# Side-chain swaps in a minibinder for 5-formyltetrahydrofolate cyclo-ligase

The target was 5-formyltetrahydrofolate cyclo-ligase from Amylolactobacillus.

Target sequence: MDKSSFRAEQIIRLEDFFQTAKSRTETDELLVKISQSPIFQSATSVGISLNDDLQLPINQLVRQLRDLGKDVYLARPTKRNQLDFILWPAEINIPKSVAELNQFNDNVVNNRLDLIVAPGMAFSQKGHYRVGVGEGNFDFFLNRYQTKTVGIAYSKMLFEEPEWDISMLDVPVDEIITVG

Starting binder: MIKLEESKGNKYAVAVVDDDEVFLVLAFKDKEEREKIAEFVEKKAKELGVDLESIENERELLGERVYYFVAALKGKNAKKLLEKILKKIFEDQ

The predicted pose of the binder on its target:
């Protein structure tokens, strides 16, 4: 199945899932697993992206990462279809949108991070393949910078094998953190 | 900004072009082809005065090993170099 068709179907599944009490239970479980994970424990700088309501809540993730002593960087699209990771100060609320993020003028950029939480609406256990949210900016970044990556998957985001087409541009994640 | 993408058999290329800057990902299922193109690009970048930053890596995708050449090309001749690279990969069979 091409990725565009897969995303359309997966969005519907995730919309249904995130209205359930199970999704809230899984959020709590994922946050615990993040705090116990060696891949996070060994990282000092952690990159994340702004996301929608169909993902782990970003404010809770950031608070957890900062409680663990991590420096948190937000992915900001640049004008050349690239990403920069900018250090987000603890004193400033997490922006609600890329538009708000782009209004931030104090640019401490670091693209050589210890760990990136790769955004995805689906991950495969076999091969650790990922379906992102659209433009391929992360795959371009990960092809350029050899950064360790982790995917965080609710039960409805996890597939045994990829049910979507894989391209040579795609960069698998190094690790998947999931429930169970 | 212009995105160019081409695939033929065991070879893949994607480039993002913005003014005199090119970001390029080349992928090959044949390691020797990746190495030959890397040497070609380094030589041609010097000849054309193009600033080149590059990295080589490899990964397994769907049970097959794939070899990458990832580059940033900067300078007034960066697009000319990109054209030569694509011709070398896809037209010099």

All structures and effects on binding described here were computed predictions, not measurements.

## Leucine 61 to glutamate

The first mutant changed the binder's leucine 61 to glutamate. Leu61, on the fourth strand, rested against target residues Tyr129, Met168 and Pro172. The mutant ranked far worse than the starting design, which remained the current lead. The model could not place it reliably on the target, probably because a charged group is costly to bury among such hydrophobic neighbours.

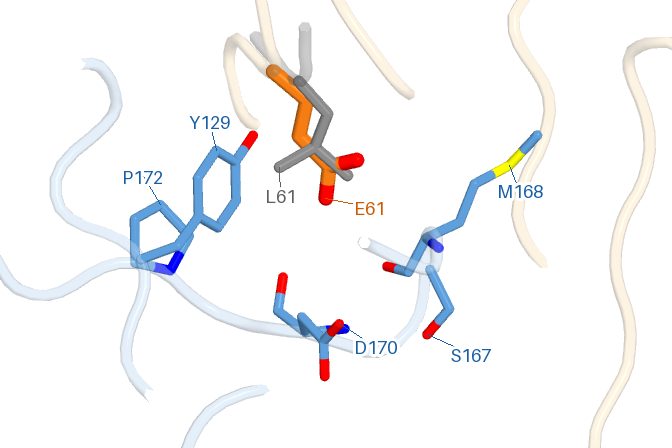
Leucine 61 to glutamate near Tyr129, Met168 and Pro172, with the old side chain gray, the new one orange and target residues blue. Each close-up shows one of several predicted models, with close polar atoms joined by dashes; the description keeps to bonds found in a majority of the models.

## Aspartate 18 to glutamate

Asp18, on the binder's second strand, only brushed the target's Lys79. Lengthening it to glutamate left the ranking about level, and the swap was not kept. Glu18 grazed Lys79 and Arg80, and binder Tyr68 gained packing on Met168. The longer acid apparently found no firm partner.

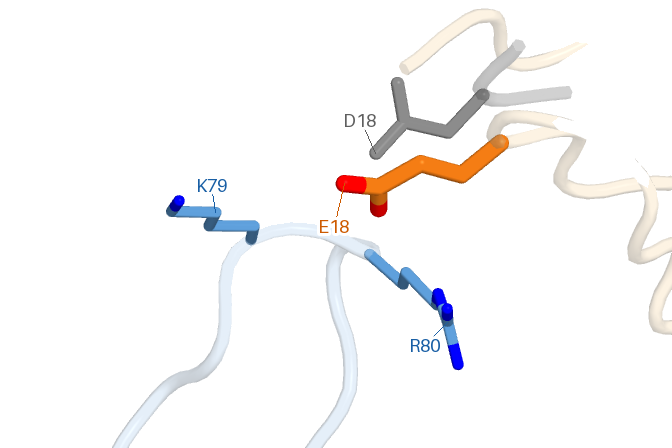
Aspartate 18 to glutamate, beside target Lys79 and Arg80.

## Aspartate 18 to glutamine, arginine 59 to threonine

This mutant neutralized Asp18 and shortened Arg59, a fourth-strand residue that hydrogen-bonded to target Asn143 and leaned on Val171. By the model it was far less likely to bind, and it was dropped. No dependable pose emerged. Losing the arginine's reach was a plausible cause, but neither swap was tested alone.

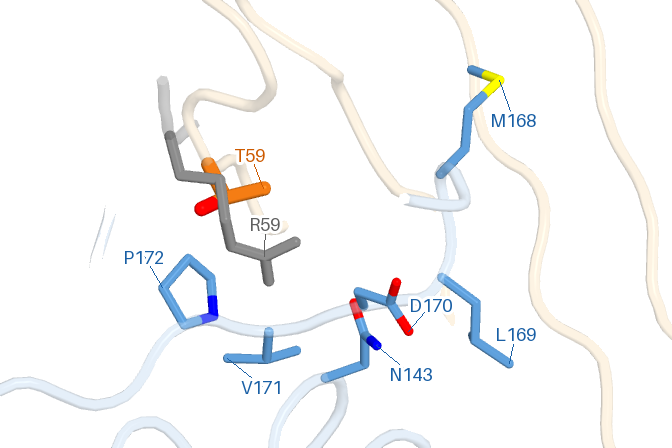
Arginine 59 to threonine, with target Asn143 and Met168 through Pro172.

## Valine 14 to leucine, valine 25 to histidine

On the binder's second and third strands, Val14 lay against target Phe140 and Val25 against Asn143. Enlarging both produced a worse ranking, so the valines stayed. Leu14 added contact with Leu169, and His25 with Phe140 and Leu169, while binder Asn57 and Tyr68 also gained contacts. These gains did not explain the decline, although crowding or a partly buried polar ring might have.

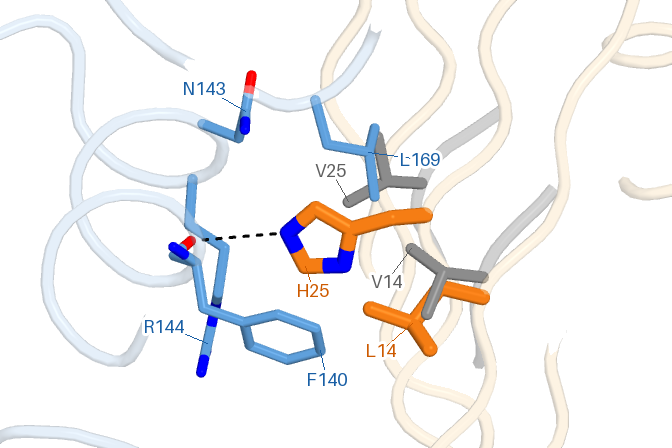
Valine 14 to leucine and valine 25 to histidine, near target Phe140, Asn143 and Leu169.

## Alanine 72 to leucine

Ala72, on the fifth strand, made only glancing contact with target Arg144. The leucine mutant ranked better and became the current lead. Leu72 was just as peripheral, but binder Arg59 gained hydrogen bonds to the backbone of Met168 and Leu169. The benefit therefore seemed indirect, perhaps a shift in how the sheet sat on the target.

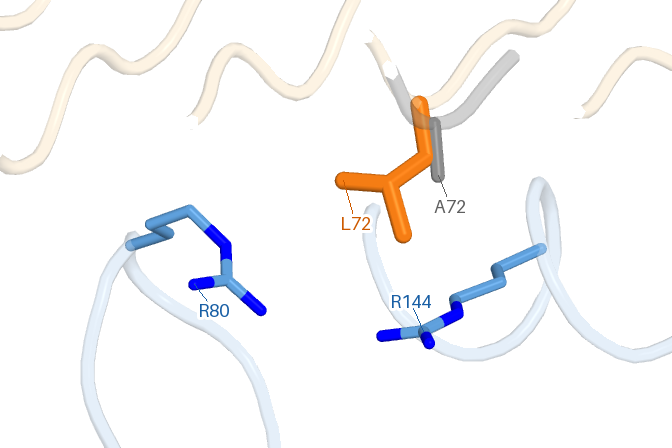
Alanine 72 to leucine, with target Arg80 and Arg144.

## Isoleucine 55 to valine, asparagine 57 to histidine

In the current lead, these fourth-strand residues both skimmed target Asn143 and Gln146, and Ile55 also skimmed Arg144. The double mutant was more likely to bind, by the model, and both swaps were carried forward. Val55 stayed marginal, whereas His57 hydrogen-bonded to the Asn143 backbone and packed against Asn143 and Gln146. A ring able to do both plausibly suited this polar patch, though its contribution was not isolated.

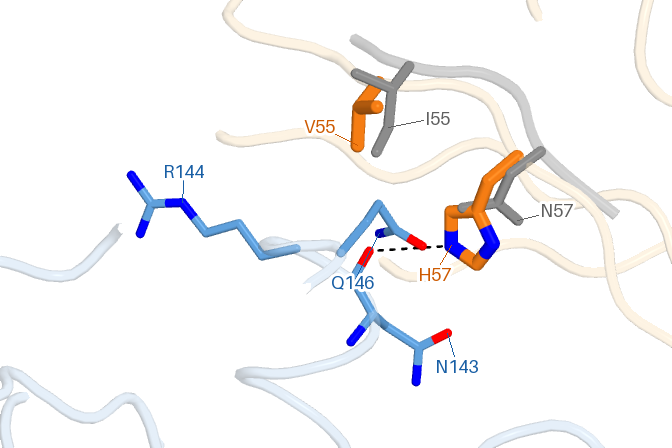
Isoleucine 55 to valine and asparagine 57 to histidine, near target Asn143, Arg144 and Gln146.

## Tyrosine 68 to tryptophan

Tyr68, on the fifth strand, pressed against target Met168 and hydrogen-bonded to its backbone. With tryptophan there, the design ranked far worse and was set aside. Trp68 kept both interactions and, like binder His57, gained a hydrogen bond to Asn143. However, binder Val25 lost its packing on Asn143, and Arg59 lost its bonds to the Met168 and Leu169 backbone. The larger ring may have displaced its neighbours.

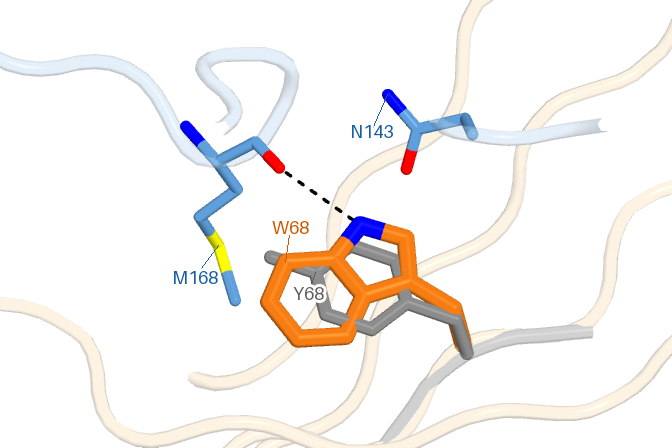
Tyrosine 68 to tryptophan, between target Asn143 and Met168.

## Methionine 1 to glycine, valine 16 to leucine

The binder's terminal Met1 touched target Arg80, while Val16, on the second strand, touched Arg80 and Phe140. This mutant ranked better and took over as the current lead. Gly1 hydrogen-bonded to Arg80 through its own backbone, and Leu16 reached Asn81 and Gln82 while holding Phe140. Binder Glu21 left Arg80, and both it and Asp18 formed salt bridges with Lys79. The pair of swaps seemed to seat this target loop better, though the credit could not be divided.

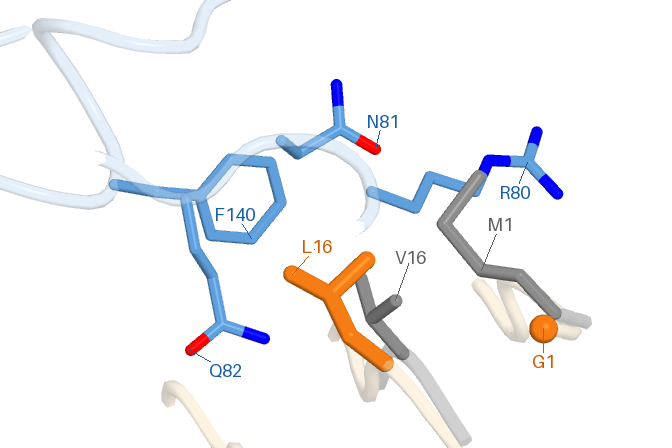
Methionine 1 to glycine and valine 16 to leucine, with target Arg80, Asn81, Gln82 and Phe140.

## Glutamate 53 to leucine

Glu53, on the fourth strand, formed a salt bridge with target Arg144. Swapping it for leucine made no real difference to the ranking, and the glutamate stayed. Leu53 had no persistent target contact, which suggested that the bridge had been worth little, as is common for exposed charge pairs.

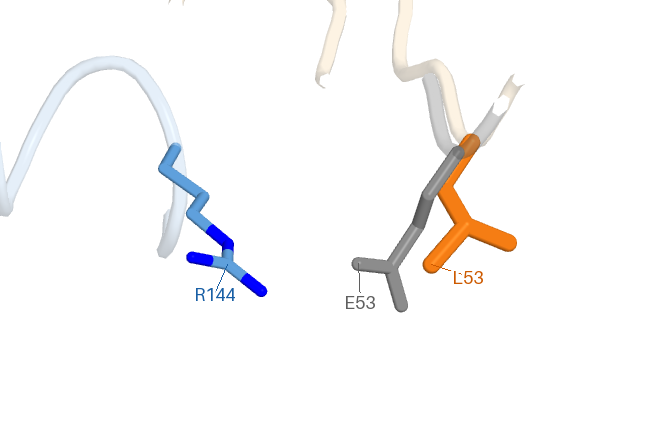
Glutamate 53 to leucine, beside target Arg144.

## Alanine 27 to leucine, leucine 72 to asparagine

Ala27, on the third strand, sat against target Met168, and Leu72 grazed Arg144. The mutant ranked far worse and was discarded. The new residues kept the same partners and binder Val14 gained Leu169, but the binder's Asp18, Val25 and Lys29 lost their holds on Lys79, Asn143 and Met168, respectively. Extra bulk at 27, loss of the helpful leucine at 72, or both could have been responsible.

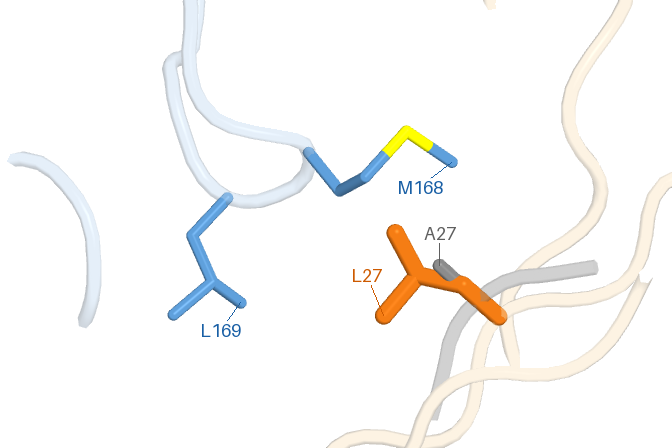
Alanine 27 to leucine, near target Met168 and Leu169.

## Valine 25 to histidine, tyrosine 68 to methionine

Val25 now contacted target Phe140, Asn143 and Leu169, and Tyr68 still held Met168. Swapping both made binding less likely, by the model, so the current lead stood. His25 kept the valine's partners, but Met68 moved to Leu169 without the tyrosine's hydrogen bond. Binder Phe23 lost Phe140, and Arg59 lost its bonds to the Leu169 and Asp170 backbone. Both mutants containing His25 had ranked worse, which cast suspicion on it without proving it at fault.

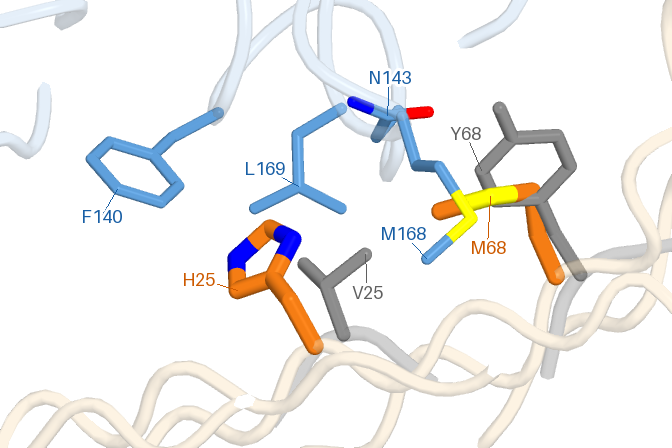
Valine 25 to histidine and tyrosine 68 to methionine, with target Phe140, Asn143, Met168 and Leu169.

## Leucine 16 to phenylalanine

Leu16 nestled against target Asn81, Gln82 and Phe140. Phenylalanine ranked worse and was not adopted. Phe16 traded Gln82 for Arg80, and binder Asp18 and Glu21 also settled against Arg80, with Asp18 losing its Lys79 bridge. Binder Val14 slipped from Phe140 to Leu169, and Val25 lost Asn143. The rigid ring probably fitted this space less well than leucine.

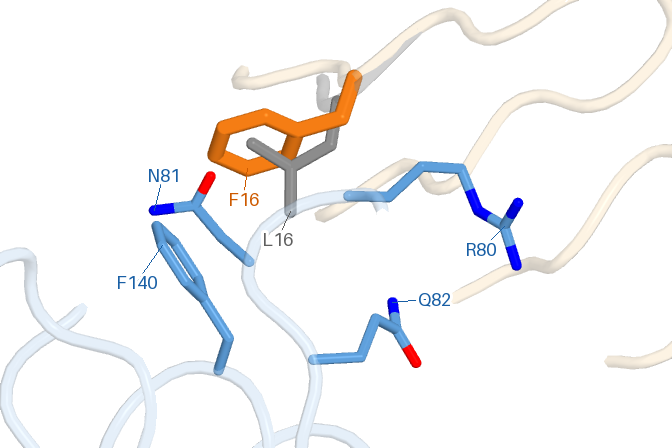
Leucine 16 to phenylalanine, near target Arg80, Asn81, Gln82 and Phe140.

## Aspartate 18 to glutamate, revisited

The swap was repeated now that Asp18 had a salt bridge with target Lys79. The ranking was again essentially unchanged, and aspartate was retained. Glu18 merely brushed Lys79 and Arg80, so this particular bridge appeared dispensable.

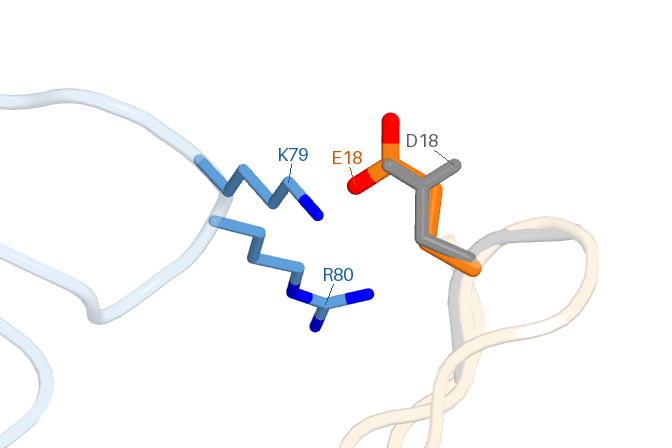
Aspartate 18 to glutamate, with target Lys79 and Arg80.

## Leucine 62 to glutamate

Leu62, in a binder loop, packed against target Tyr129 and Ile166 and hydrogen-bonded to Tyr129 through its own backbone. The glutamate mutant was about as likely to bind, by the model, and was not carried forward. Glu62 lost the Tyr129 packing but kept the backbone bond and the Ile166 contact. Unlike position 61, this site probably let the charge remain in water.

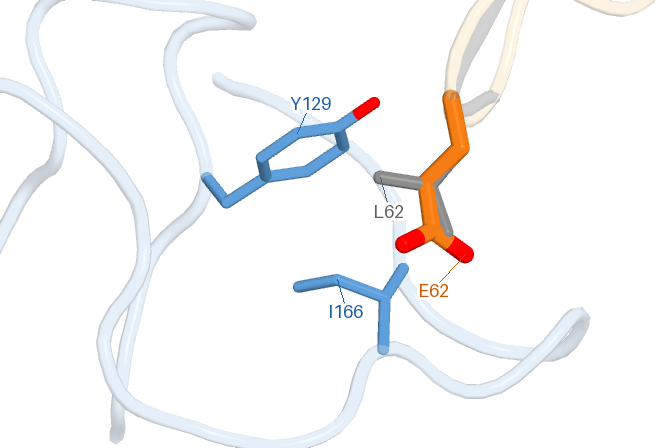
Leucine 62 to glutamate, beside target Tyr129 and Ile166.

## Tyrosine 12 to lysine, leucine 16 to valine

On the second strand, Tyr12 covered target Met168 and Leu169, and Leu16 met Asn81, Gln82 and Phe140. This combination ranked far worse and was rejected. Lys12 kept Leu169 and hydrogen-bonded to Ser167 but lost Met168, while Val16 touched only Arg80. Binder Asp18 and Glu21 both lost their Lys79 bridges. Thinner hydrophobic packing at both sites was a likely cause, with each swap's share unknown.

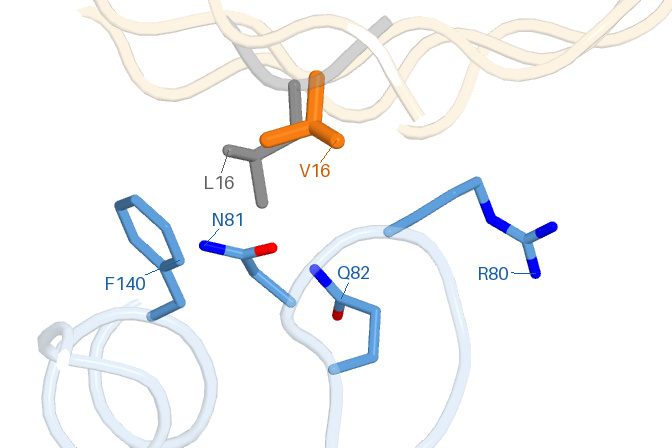
Leucine 16 to valine, near target Arg80, Asn81, Gln82 and Phe140.

## Arginine 59 to lysine

Arg59 hydrogen-bonded to target Asn143 and to the backbone of Met168, Leu169 and Asp170, and lay against Val171. Lysine ranked about the same, leaving the current lead in place. Lys59 kept only the Asp170 bond and packed on Pro172, while binder His57 gained a bond to Asn143. A long, positive side chain may have mattered more than the exact network.

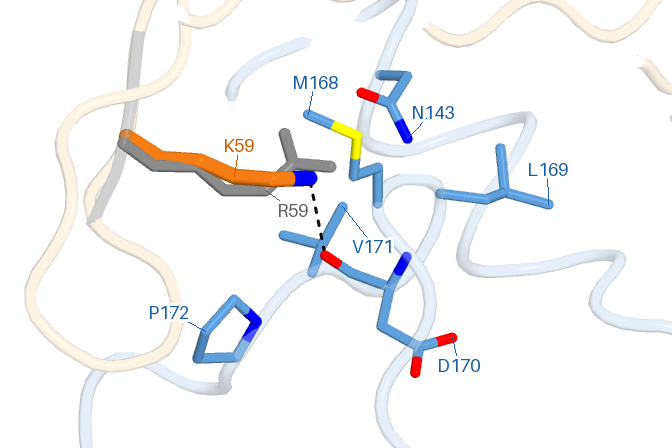
Arginine 59 to lysine, with target Asn143 and Met168 through Pro172.

## Phenylalanine 23 to tyrosine, lysine 29 to isoleucine

Phe23, on the third strand, contacted target Gln82, Phe140 and Arg144, and Lys29, in a loop, rested on Met168. The mutant ranked level with the current lead, and neither swap was kept. Tyr23 lost Gln82 but still packed on Phe140 and Arg144, adding hydrogen bonds to their backbone, and Ile29 stayed on Met168. Preserving the main packing may have been enough.

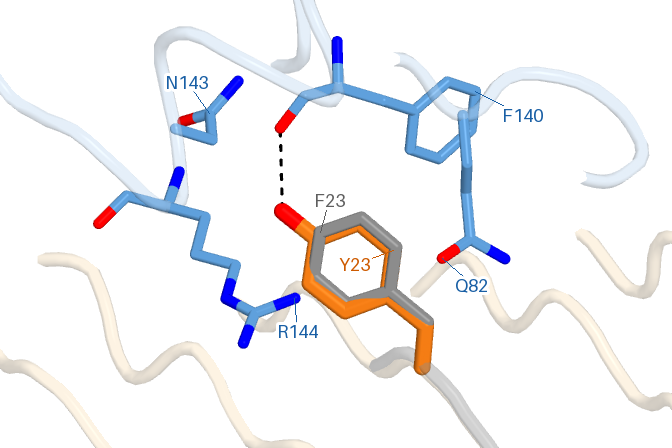
Phenylalanine 23 to tyrosine, near target Gln82, Phe140, Asn143 and Arg144.

## The final design and what the target favors

The best design carried Gly1, Leu16, Val55, His57 and Leu72. It ranked far better than the start, with a confidently predicted interface.

Final binder: GIKLEESKGNKYAVALVDDDEVFLVLAFKDKEEREKIAEFVEKKAKELGVDLESVEHERELLGERVYYFVALLKGKNAKKLLEKILKKIFEDQ

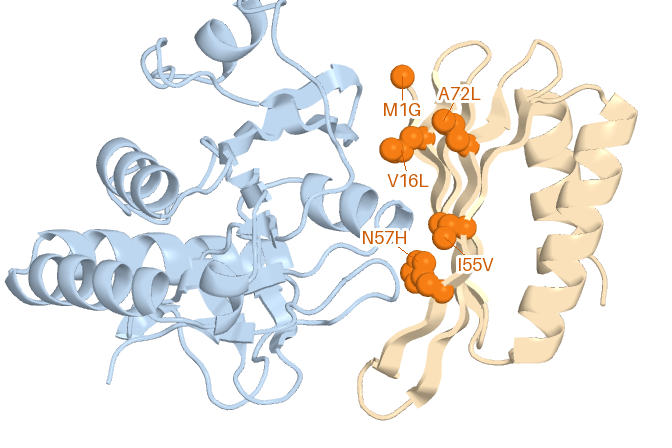
The final complex, with the target pale blue, the binder pale orange and side chains that differ from the start as orange spheres.

The predictions favored a binder sheet with closely fitted hydrophobic side chains over the target's Met168, Leu169 and Phe140. Around Met168, that meant leucine at binder position 61 and tyrosine at 68, with Tyr12 and a small Ala27 supported only by paired swaps. Around Phe140, it meant leucine at 16, an aromatic ring at 23 and probably valines at 14 and 25.

For the polar contacts, the model favored arginine or lysine at 59 to reach the target backbone near Asp170, and probably histidine at 57 beside Asn143 and Gln146. Leucine at 72 helped despite scant contact. The salt bridges from positions 18 and 53 each seemed optional, and position 62 tolerated an acid.

The clearest things to avoid, by these predictions, were an acid at 61 and oversized rings at 16 and 68, with histidine at 25 also suspect. Added contacts were no guarantee of a better ranking, especially when neighbouring ones were lost.